# Side-chain replacements in a minibinder against ammonia monooxygenase

The target is ammonia monooxygenase from Pseudomonadota.

Target sequence: MGLLSAKLRSAERGTETRVGFWCPGCDEEHQVSVAGPNAIWGWDRNVDAPTFTPSVLITSGHYCSGQQGKDCWCTYEARFGRKAPFVCFRCHSFVRAGVIEFLGDCTHALAGQKVPLPDLPALRTAQT

Starting binder sequence: DPLRFYRLTILEAENGNRMEAKVILEEEGKPESVTIELPNSDISVDEILELGREKFREMGIEV

Backbone model:
């Protein structure tokens, strides 16, 4: 596992290569599989201005496939009488030439926006 | 157990191919998480959650 640039890190596991980038919509790093027998994403190998194909989708709660209409964090308070500890969410994005574009169906504040792919947070601080 | 909270997050490509699920157990603000790799899996959400529980048990976490 090592830095490829200010924006990307790699992780090798056997024959699999994953590349990690920071998602400001989810406020976390996503690692996408780009090489190996089960690679899912294509990568143009640009480390400063990457393109990954296809899109990246993160779902939780009732946004997960097959879970719409079932009990989820949105029904938690009615079921248990206390505030849910999590929220259901969706983040759907394209990473193209170092820009992350969030589709309008994202549940977070950056929905519908394009922003530069941020630097990985580990480069800002060493607090861990 | 309503005091044992599970958050399931699924990372997938646009075509519905899943890559991994992160199962997060949060108990009174002390989160623990495990990652389940799901390449081209038809596995259900319930099965993913049970795999997460098994990994927590292997770590010595009661679930």
């Amino acid at each position: 596992m090592g830095l490829l640039s200010a924006k990307l890190r790699s992780a090798e596991r056997g024959t699999e290569t994953r590349v990690g980038f920071w998602c400001p919509g989810c406020d976390e790093e996503h690692q996408v599989s780009v090489a190996g027998p089960n690679a899912i994403w294509g990568w143009d190998r640009n480390v400063d201005a990457p393109t990954f194909t296809p899109s990246v989708l993160i779902t939780s709660g009732h946004y997960c496939s097959g879970q719409q209409g079932k009990d989820c964090w949105c029904t938690y308070e009615a079921r248990f009488g206390r505030k849910a500890p999590f929220v259901c969410f969706r983040c759907h994005s394209f990473v193209r030439a170092g820009v992350i574009e969030f589709l309008g169906d994202c549940t977070h504040a950056l929905a519908g926006q394009k922003v530069p792919l941020p630097d990985l947070p580990a480069l800002r601080t060493a607090q861990t | 157990d309503p005091l044992r909270f599970y958050r399931l997050t699924i990372l997938e490509a646009e075509n519905g191919n899943r890559m991994e699920a992160k199962v997060i157990l949060e108990e009174e603000g002390k989160p623990e998480s495990v990652t389940i790799e799901l390449p081209n899996s038809d596995i259900s959400v319930d099965e993913i959650l049970e795999l997460g529980r098994e990994k927590f048990r292997e770590m010595g976490i009661e679930v």

All structures, and all verdicts on whether binding strengthens, weakens or holds, are computed rather than measured.

## E14->D and V45->Y

With E14->D and V45->Y in the binder, predicted affinity rises. Loop residue E14 only grazes target P54, S55 and F94, whereas D14 rests against S55 and hydrogen-bonds to it. The shorter side chain probably positions its carboxylate better, although Y45, on the binder's helix, may contribute by brushing target Y63. This candidate becomes the parent sequence.

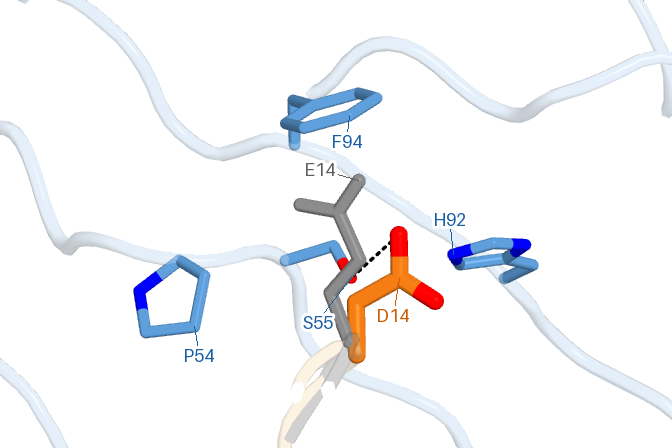
E14->D near target P54, S55, H92 and F94, with the old side chain gray, the new one orange and target residues blue. Throughout, dashed lines are the polar contacts of just the one model drawn; the text counts only contacts that most of the models share.

## Y6->D, R7->Q and N17->D

Combining Y6->D, R7->Q and N17->D is expected to reduce affinity greatly. In the parent, Y6 skims target Y63 and W73, R7 lies against F86, and N17 meets I40. The candidate cannot be placed reliably and is discarded. New negative charges beside nonpolar surfaces may be responsible.

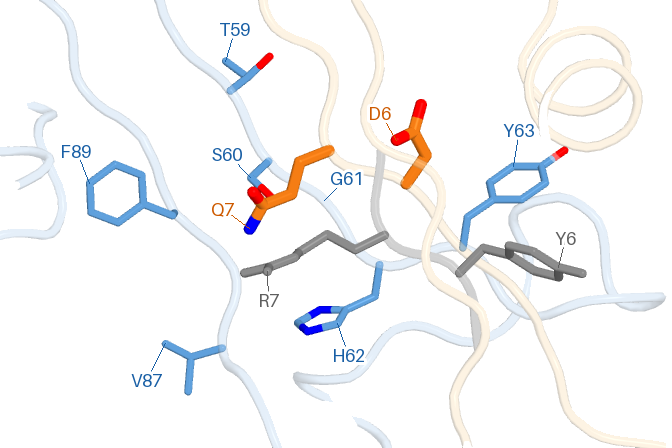
R7->Q and Y6->D, overlaid on the parent's pose, with target S60, G61 and Y63.

## I10->H and M19->F

Predicted affinity falls sharply with I10->H and M19->F. The parent's I10 pairs its backbone with target T59, while M19, on the second strand, nestles among target residues including R18, I40 and W41. No dependable complex emerges. A rigid ring may fit poorly where methionine can bend, or histidine may disturb the strand pairing.

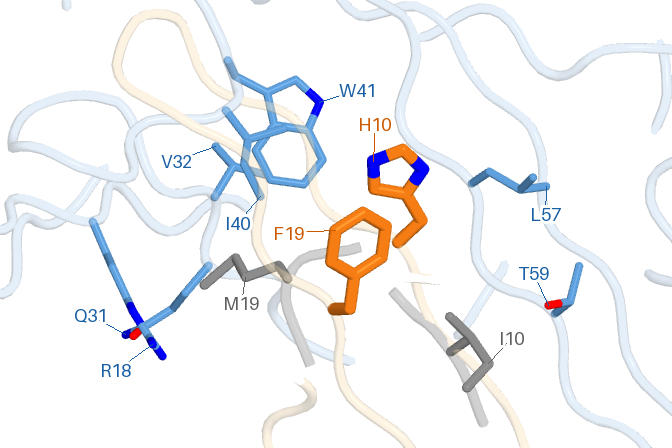
M19->F and I10->H, overlaid on the parent's pose, with target R18, W41 and T59.

## R7->L and D14->L

For R7->L with D14->L, predicted affinity is much lower. The binding geometry is uncertain, so the fate of R7's contact with target F86 is unknown. Leucine cannot reproduce an aspartate side chain's hydrogen bond to target S55, which plausibly accounts for part of the loss.

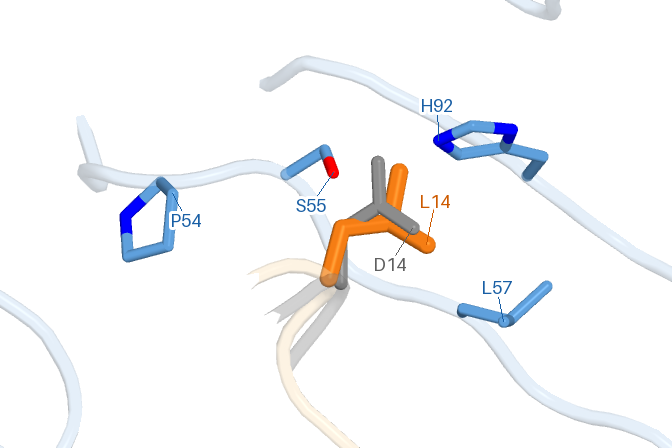
D14->L with target P54, S55, L57 and H92.

## D14->A and R53->Y

The replacements D14->A and R53->Y are expected to reduce affinity. A14 loses the hydrogen bond to target S55 and only grazes that region, while helix position 53 has no lasting target contact in either form. The missing bond is the likelier cause, though an effect within the helix remains possible.

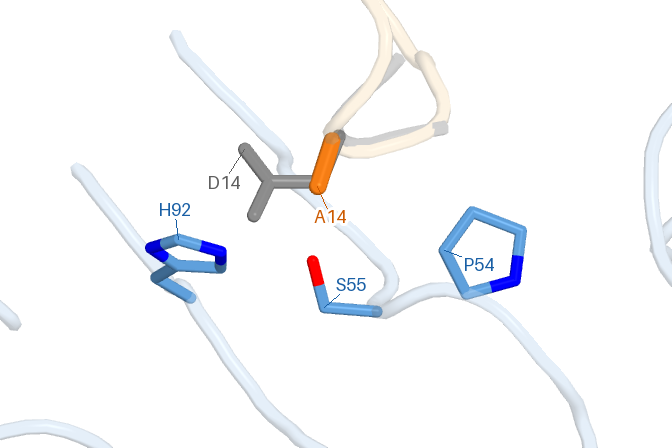
D14->A with target P54, S55 and H92.

## P2->E, E12->L and P39->G

When P2->E, E12->L and P39->G are made together, predicted affinity falls steeply. In the parent, E12 pairs with and leans on target L57, P39 touches target N38, and P2 has no regular partner. The candidate's placement is unresolved. Removing two prolines may loosen the binder's loops, but this cannot be separated from the strand replacement.

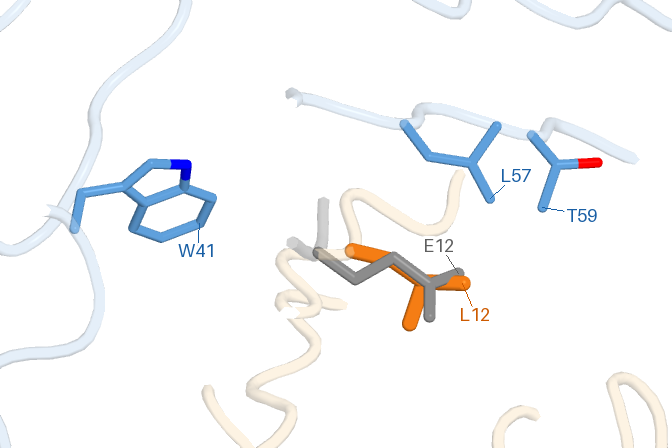
E12->L with target W41, L57 and T59.

## E12->F and A13->E

Predicted affinity is far lower with E12->F and A13->E, and no reliable binding mode is found. The parent's small A13 fits against target W41 and P54, where a longer, charged side chain is probably hard to accommodate. A bulky ring in place of E12, beside target L57, may add to the difficulty.

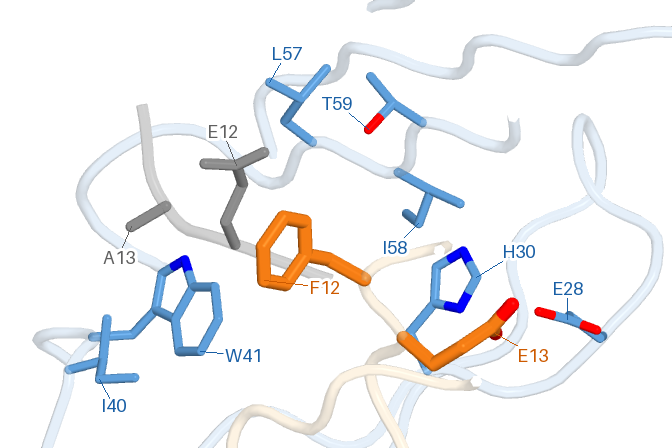
E12->F and A13->E, overlaid on the parent's pose, with target I40, W41 and L57.

## E12->Y and E26->D

The pair E12->Y and E26->D is expected to reduce affinity severely. Both alter packing residues: E12 lies on target L57 and E26, in the second strand, on target F86. Glutamate's methylene groups may suit these surfaces better than a ring or a shorter acid, but there is no trustworthy complex to check.

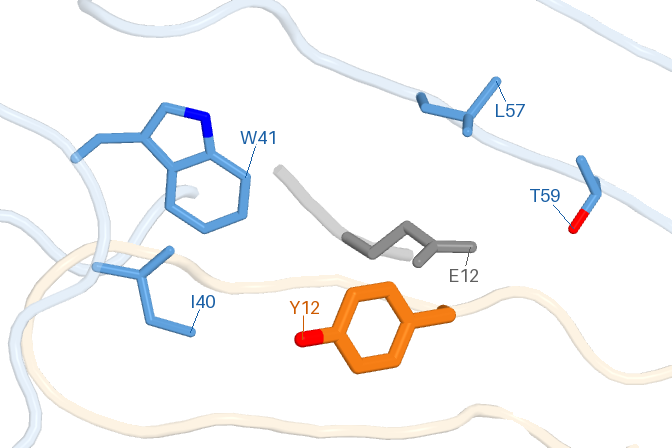
E12->Y, overlaid on the parent's pose, with target W41, L57 and T59.

## A13->S and L49->F

With A13->S and L49->F, predicted affinity falls. S13 keeps alanine's contacts with target W41 and P54, helix position 49 newly reaches target Y63, C64 and S65, and binder R7 gains a hydrogen bond to target S60. These contacts do not explain the decline; burying serine's hydroxyl may carry a cost.

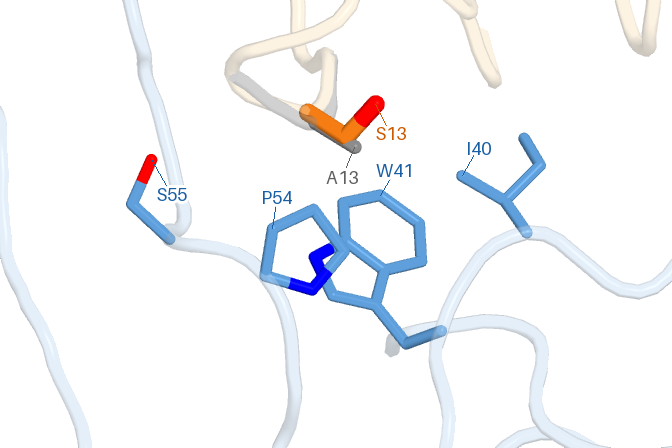
A13->S with target I40, W41, P54 and S55.

## L49->F and R53->E

Predicted affinity is essentially unchanged by L49->F and R53->E, and the parent sequence stays. F49 adds a contact with target Y63 to no evident benefit, while position 53 still lacks a stable partner. This suggests that A13->S was the liability in the previous candidate.

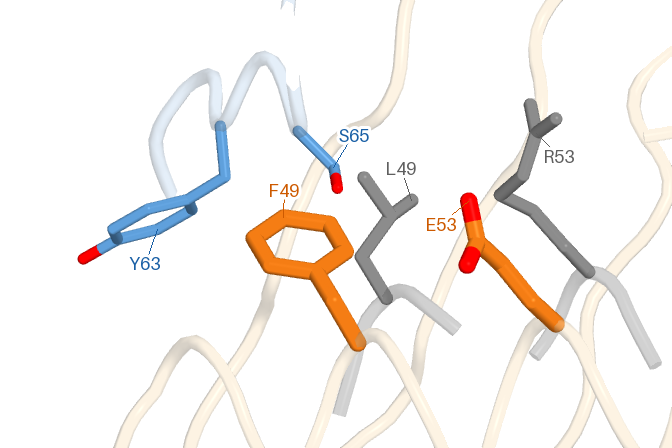
L49->F and R53->E with target Y63 and S65.

## L3->M and L8->H

The candidate carrying L3->M and L8->H has lower predicted affinity. H8 retains the backbone pairing with target G61 and adds hydrogen bonds there and at S60, but lacks leucine's packing against target Y63. Binder P39 also leaves target N38, and position 3 no longer brushes target R82. The lost packing may outweigh the gains, which include binder R7 meeting target W73.

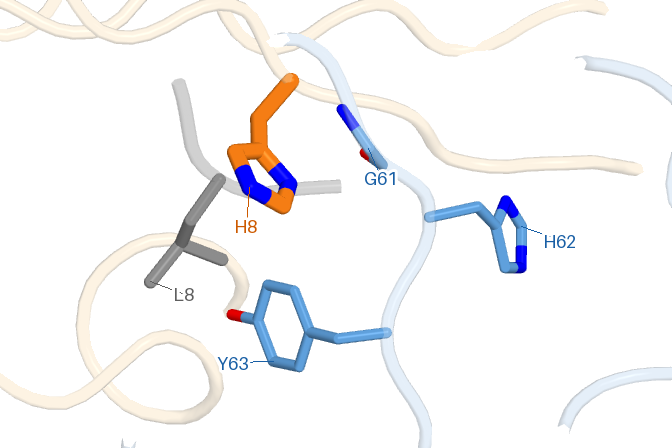
L8->H with target G61, H62 and Y63.

## E12->Y and D14->L

Predicted affinity falls a long way with E12->Y and D14->L. No convincing complex shows what becomes of the parent's contacts with target L57 and S55. Each replacement has already appeared in a poor candidate, which casts suspicion on both without isolating either.

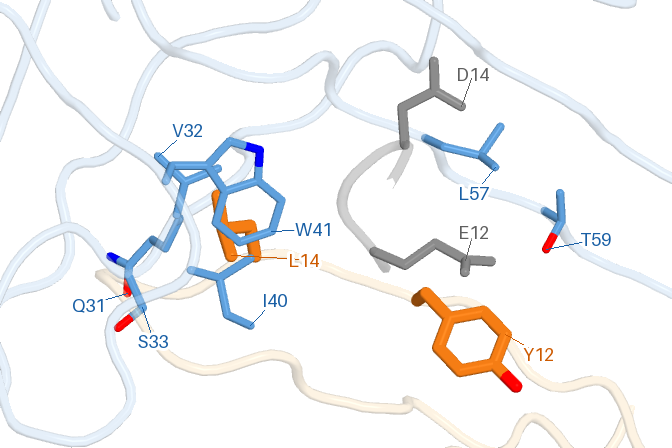
E12->Y and D14->L, overlaid on the parent's pose, with target I40, W41 and L57.

## P2->Y and E26->D

Together, P2->Y and E26->D are expected to reduce affinity drastically, and the binder's position becomes uncertain. Since P2 has no persistent target contact, a reasonable inference is that aspartate is too short to preserve E26's packing against target F86. Losing the proline could also matter.

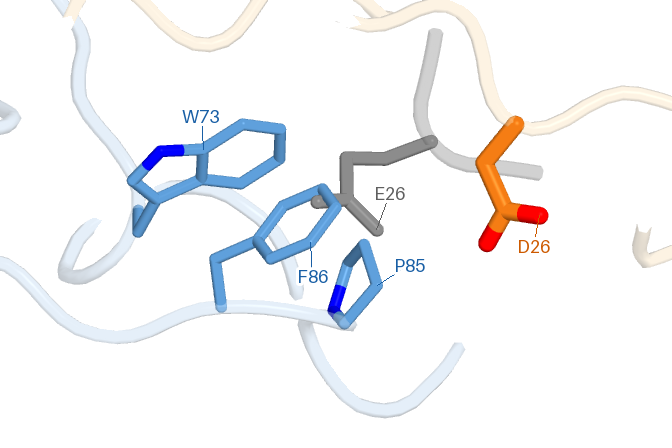
E26->D with target W73, P85 and F86.

## D1->E and L8->D

Predicted affinity is lower after D1->E and L8->D. Previously unengaged, position 1 forms a salt bridge with target R82, and D8 hydrogen-bonds to target S60 and W73 while still pairing with G61. However, the binder shifts, and positions 8 and 39 lose their packing on target Y63 and N38. New polar bonds again seem a poor trade for nonpolar contact.

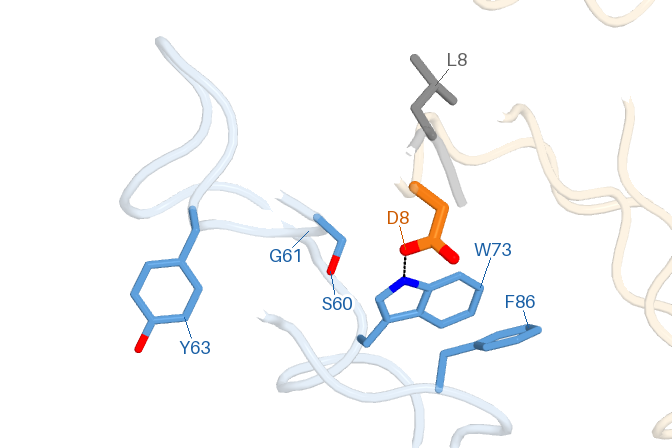
L8->D with target S60, G61, Y63 and W73.

## R4->Y and M19->Q

With R4->Y and M19->Q, predicted affinity rises sharply. Q19 keeps methionine's contacts with target R18, I40 and W41 and adds hydrogen bonds to the backbone of Q31 and S33. Glutamine has similar reach, so its amide apparently satisfies polar groups while preserving the main packing. Loop residue Y4 now grazes target Y63 and W73 and may share the credit. This candidate becomes the parent sequence.

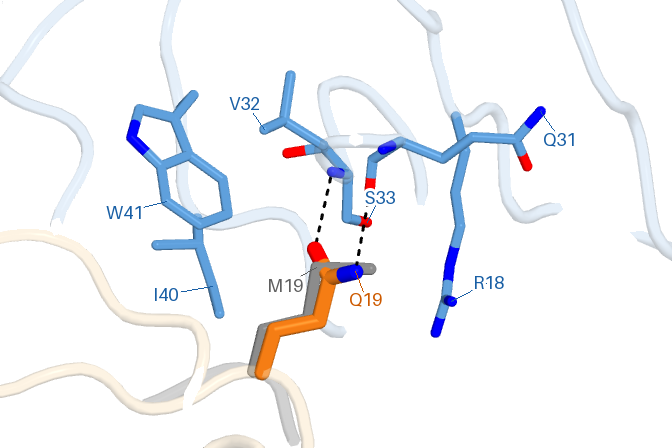
M19->Q with target R18, Q31, S33, I40 and W41.

## E26->L and D46->K

Predicted affinity holds about level with E26->L and D46->K, so neither is kept. L26 lies against target F86 as glutamate does, suggesting that reach matters more than charge here. In the helix, K46 gives up aspartate's hydrogen bond to target Y63, while binder L3 gains contact with that ring, perhaps compensating.

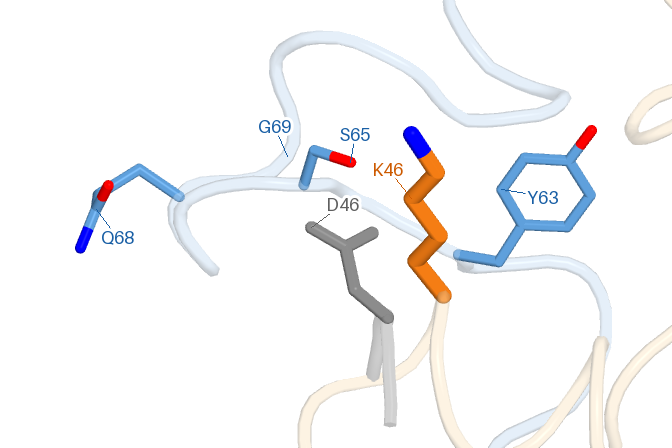
D46->K with target Y63, S65, Q68 and G69.

## R7->Q, L8->I and P31->L

The combination of R7->Q, L8->I and P31->L is expected to enhance affinity. Q7 retains contact with target F86, meets S60 and hydrogen-bonds to W73. The binder shifts, and its L31 and I24 also reach F86. Meanwhile I8 loses leucine's pairing with target G61 and packing on Y63, binder Y6 stops pairing with Y63, and binder Y45 moves to target C64. Fuller enclosure of F86 may outweigh these losses, though no replacement is tested alone. All three enter the parent sequence.

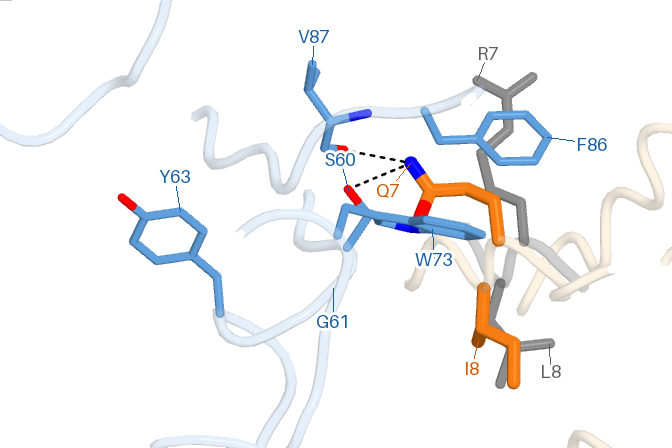
R7->Q and L8->I with target S60, G61, W73 and F86.

## T9->Q, I10->H and E12->L

Predicted affinity is much lower with T9->Q, I10->H and E12->L. Backbone pairing with target T59 and L57 survives, and Q9, replacing a lightly engaged threonine, reaches target F89. However, H10 lacks isoleucine's contact with target C64, and binder D14 loses a hydrogen bond that the parent makes to target H92. Removing two beta-branched residues may also destabilize the strand.

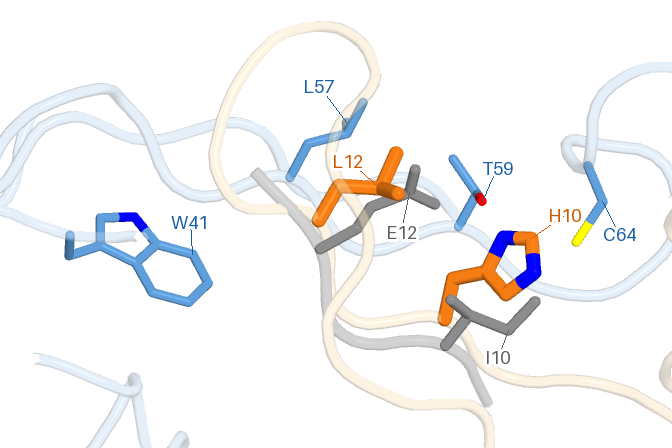
E12->L and I10->H with target W41, L57, T59 and C64.

## I8->Y and A13->I

On introducing I8->Y and A13->I, predicted affinity falls steeply. Y8 engages more than isoleucine does, pairing with target T59 and touching C64. But I13 exchanges target W41 for I40, and binder Q7, D14 and E26 lose interactions with target F86, H92 and P85, respectively. Despite gains elsewhere, the added bulk probably unseats the strand.

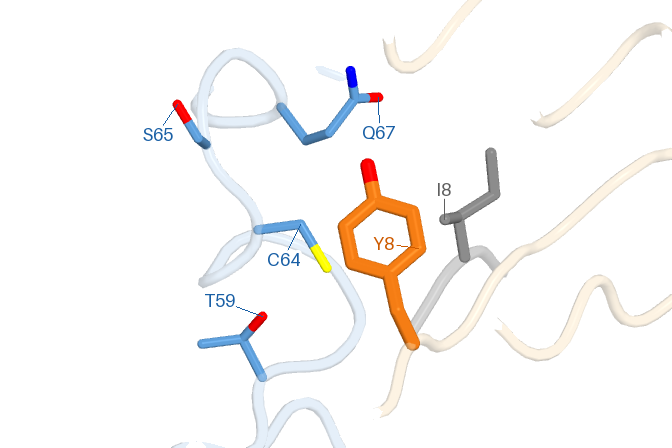
I8->Y, with the parent overlaid on the candidate's pose, beside target T59, C64, S65 and Q67.

## The resulting design

The best design carries R4->Y, R7->Q, L8->I, E14->D, M19->Q, P31->L and V45->Y. Its predicted affinity is far higher than the starting binder's, and its interface is modelled with confidence.

Final sequence: DPLYFYQITILEADNGNRQEAKVILEEEGKLESVTIELPNSDISYDEILELGREKFREMGIEV

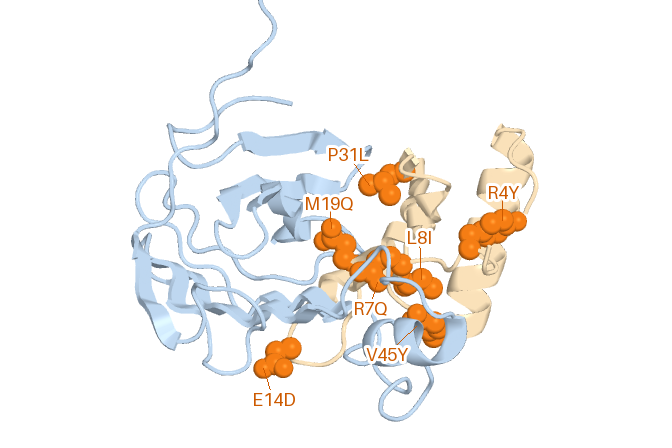
The final complex, with the target pale blue, the binder pale orange and side chains that differ from the start as orange spheres.

## What this target asks of a binder

The predictions favor a binder strand whose positions 10 and 12 pair with the backbone of target T59 and L57. Binder L11 and a small, nonpolar A13 cover target W41. Polar groups do best where they add hydrogen bonds while maintaining packing: aspartate at 14 toward target S55 and H92, glutamine at 19 toward the backbone of target Q31 and S33, and glutamine at 7 toward target W73.

Around this core, the models favor side chains long enough to reach target F86 from positions 24, 26 and 31, and an aliphatic residue at 8. Binder F5 lies on target W73 and Y76, and the acidic E20 and E37 pair with the target's arginine patch at R13 and R18, although these three positions were never varied.

The replacements to avoid, going by the predictions, are larger or polar residues at 13, nonpolar ones at 14, histidine or aspartate at 8, histidine at 10, leucine or aromatics at 12, and aspartate at 26. Each was tested alongside other changes, so its individual cost remains an inference.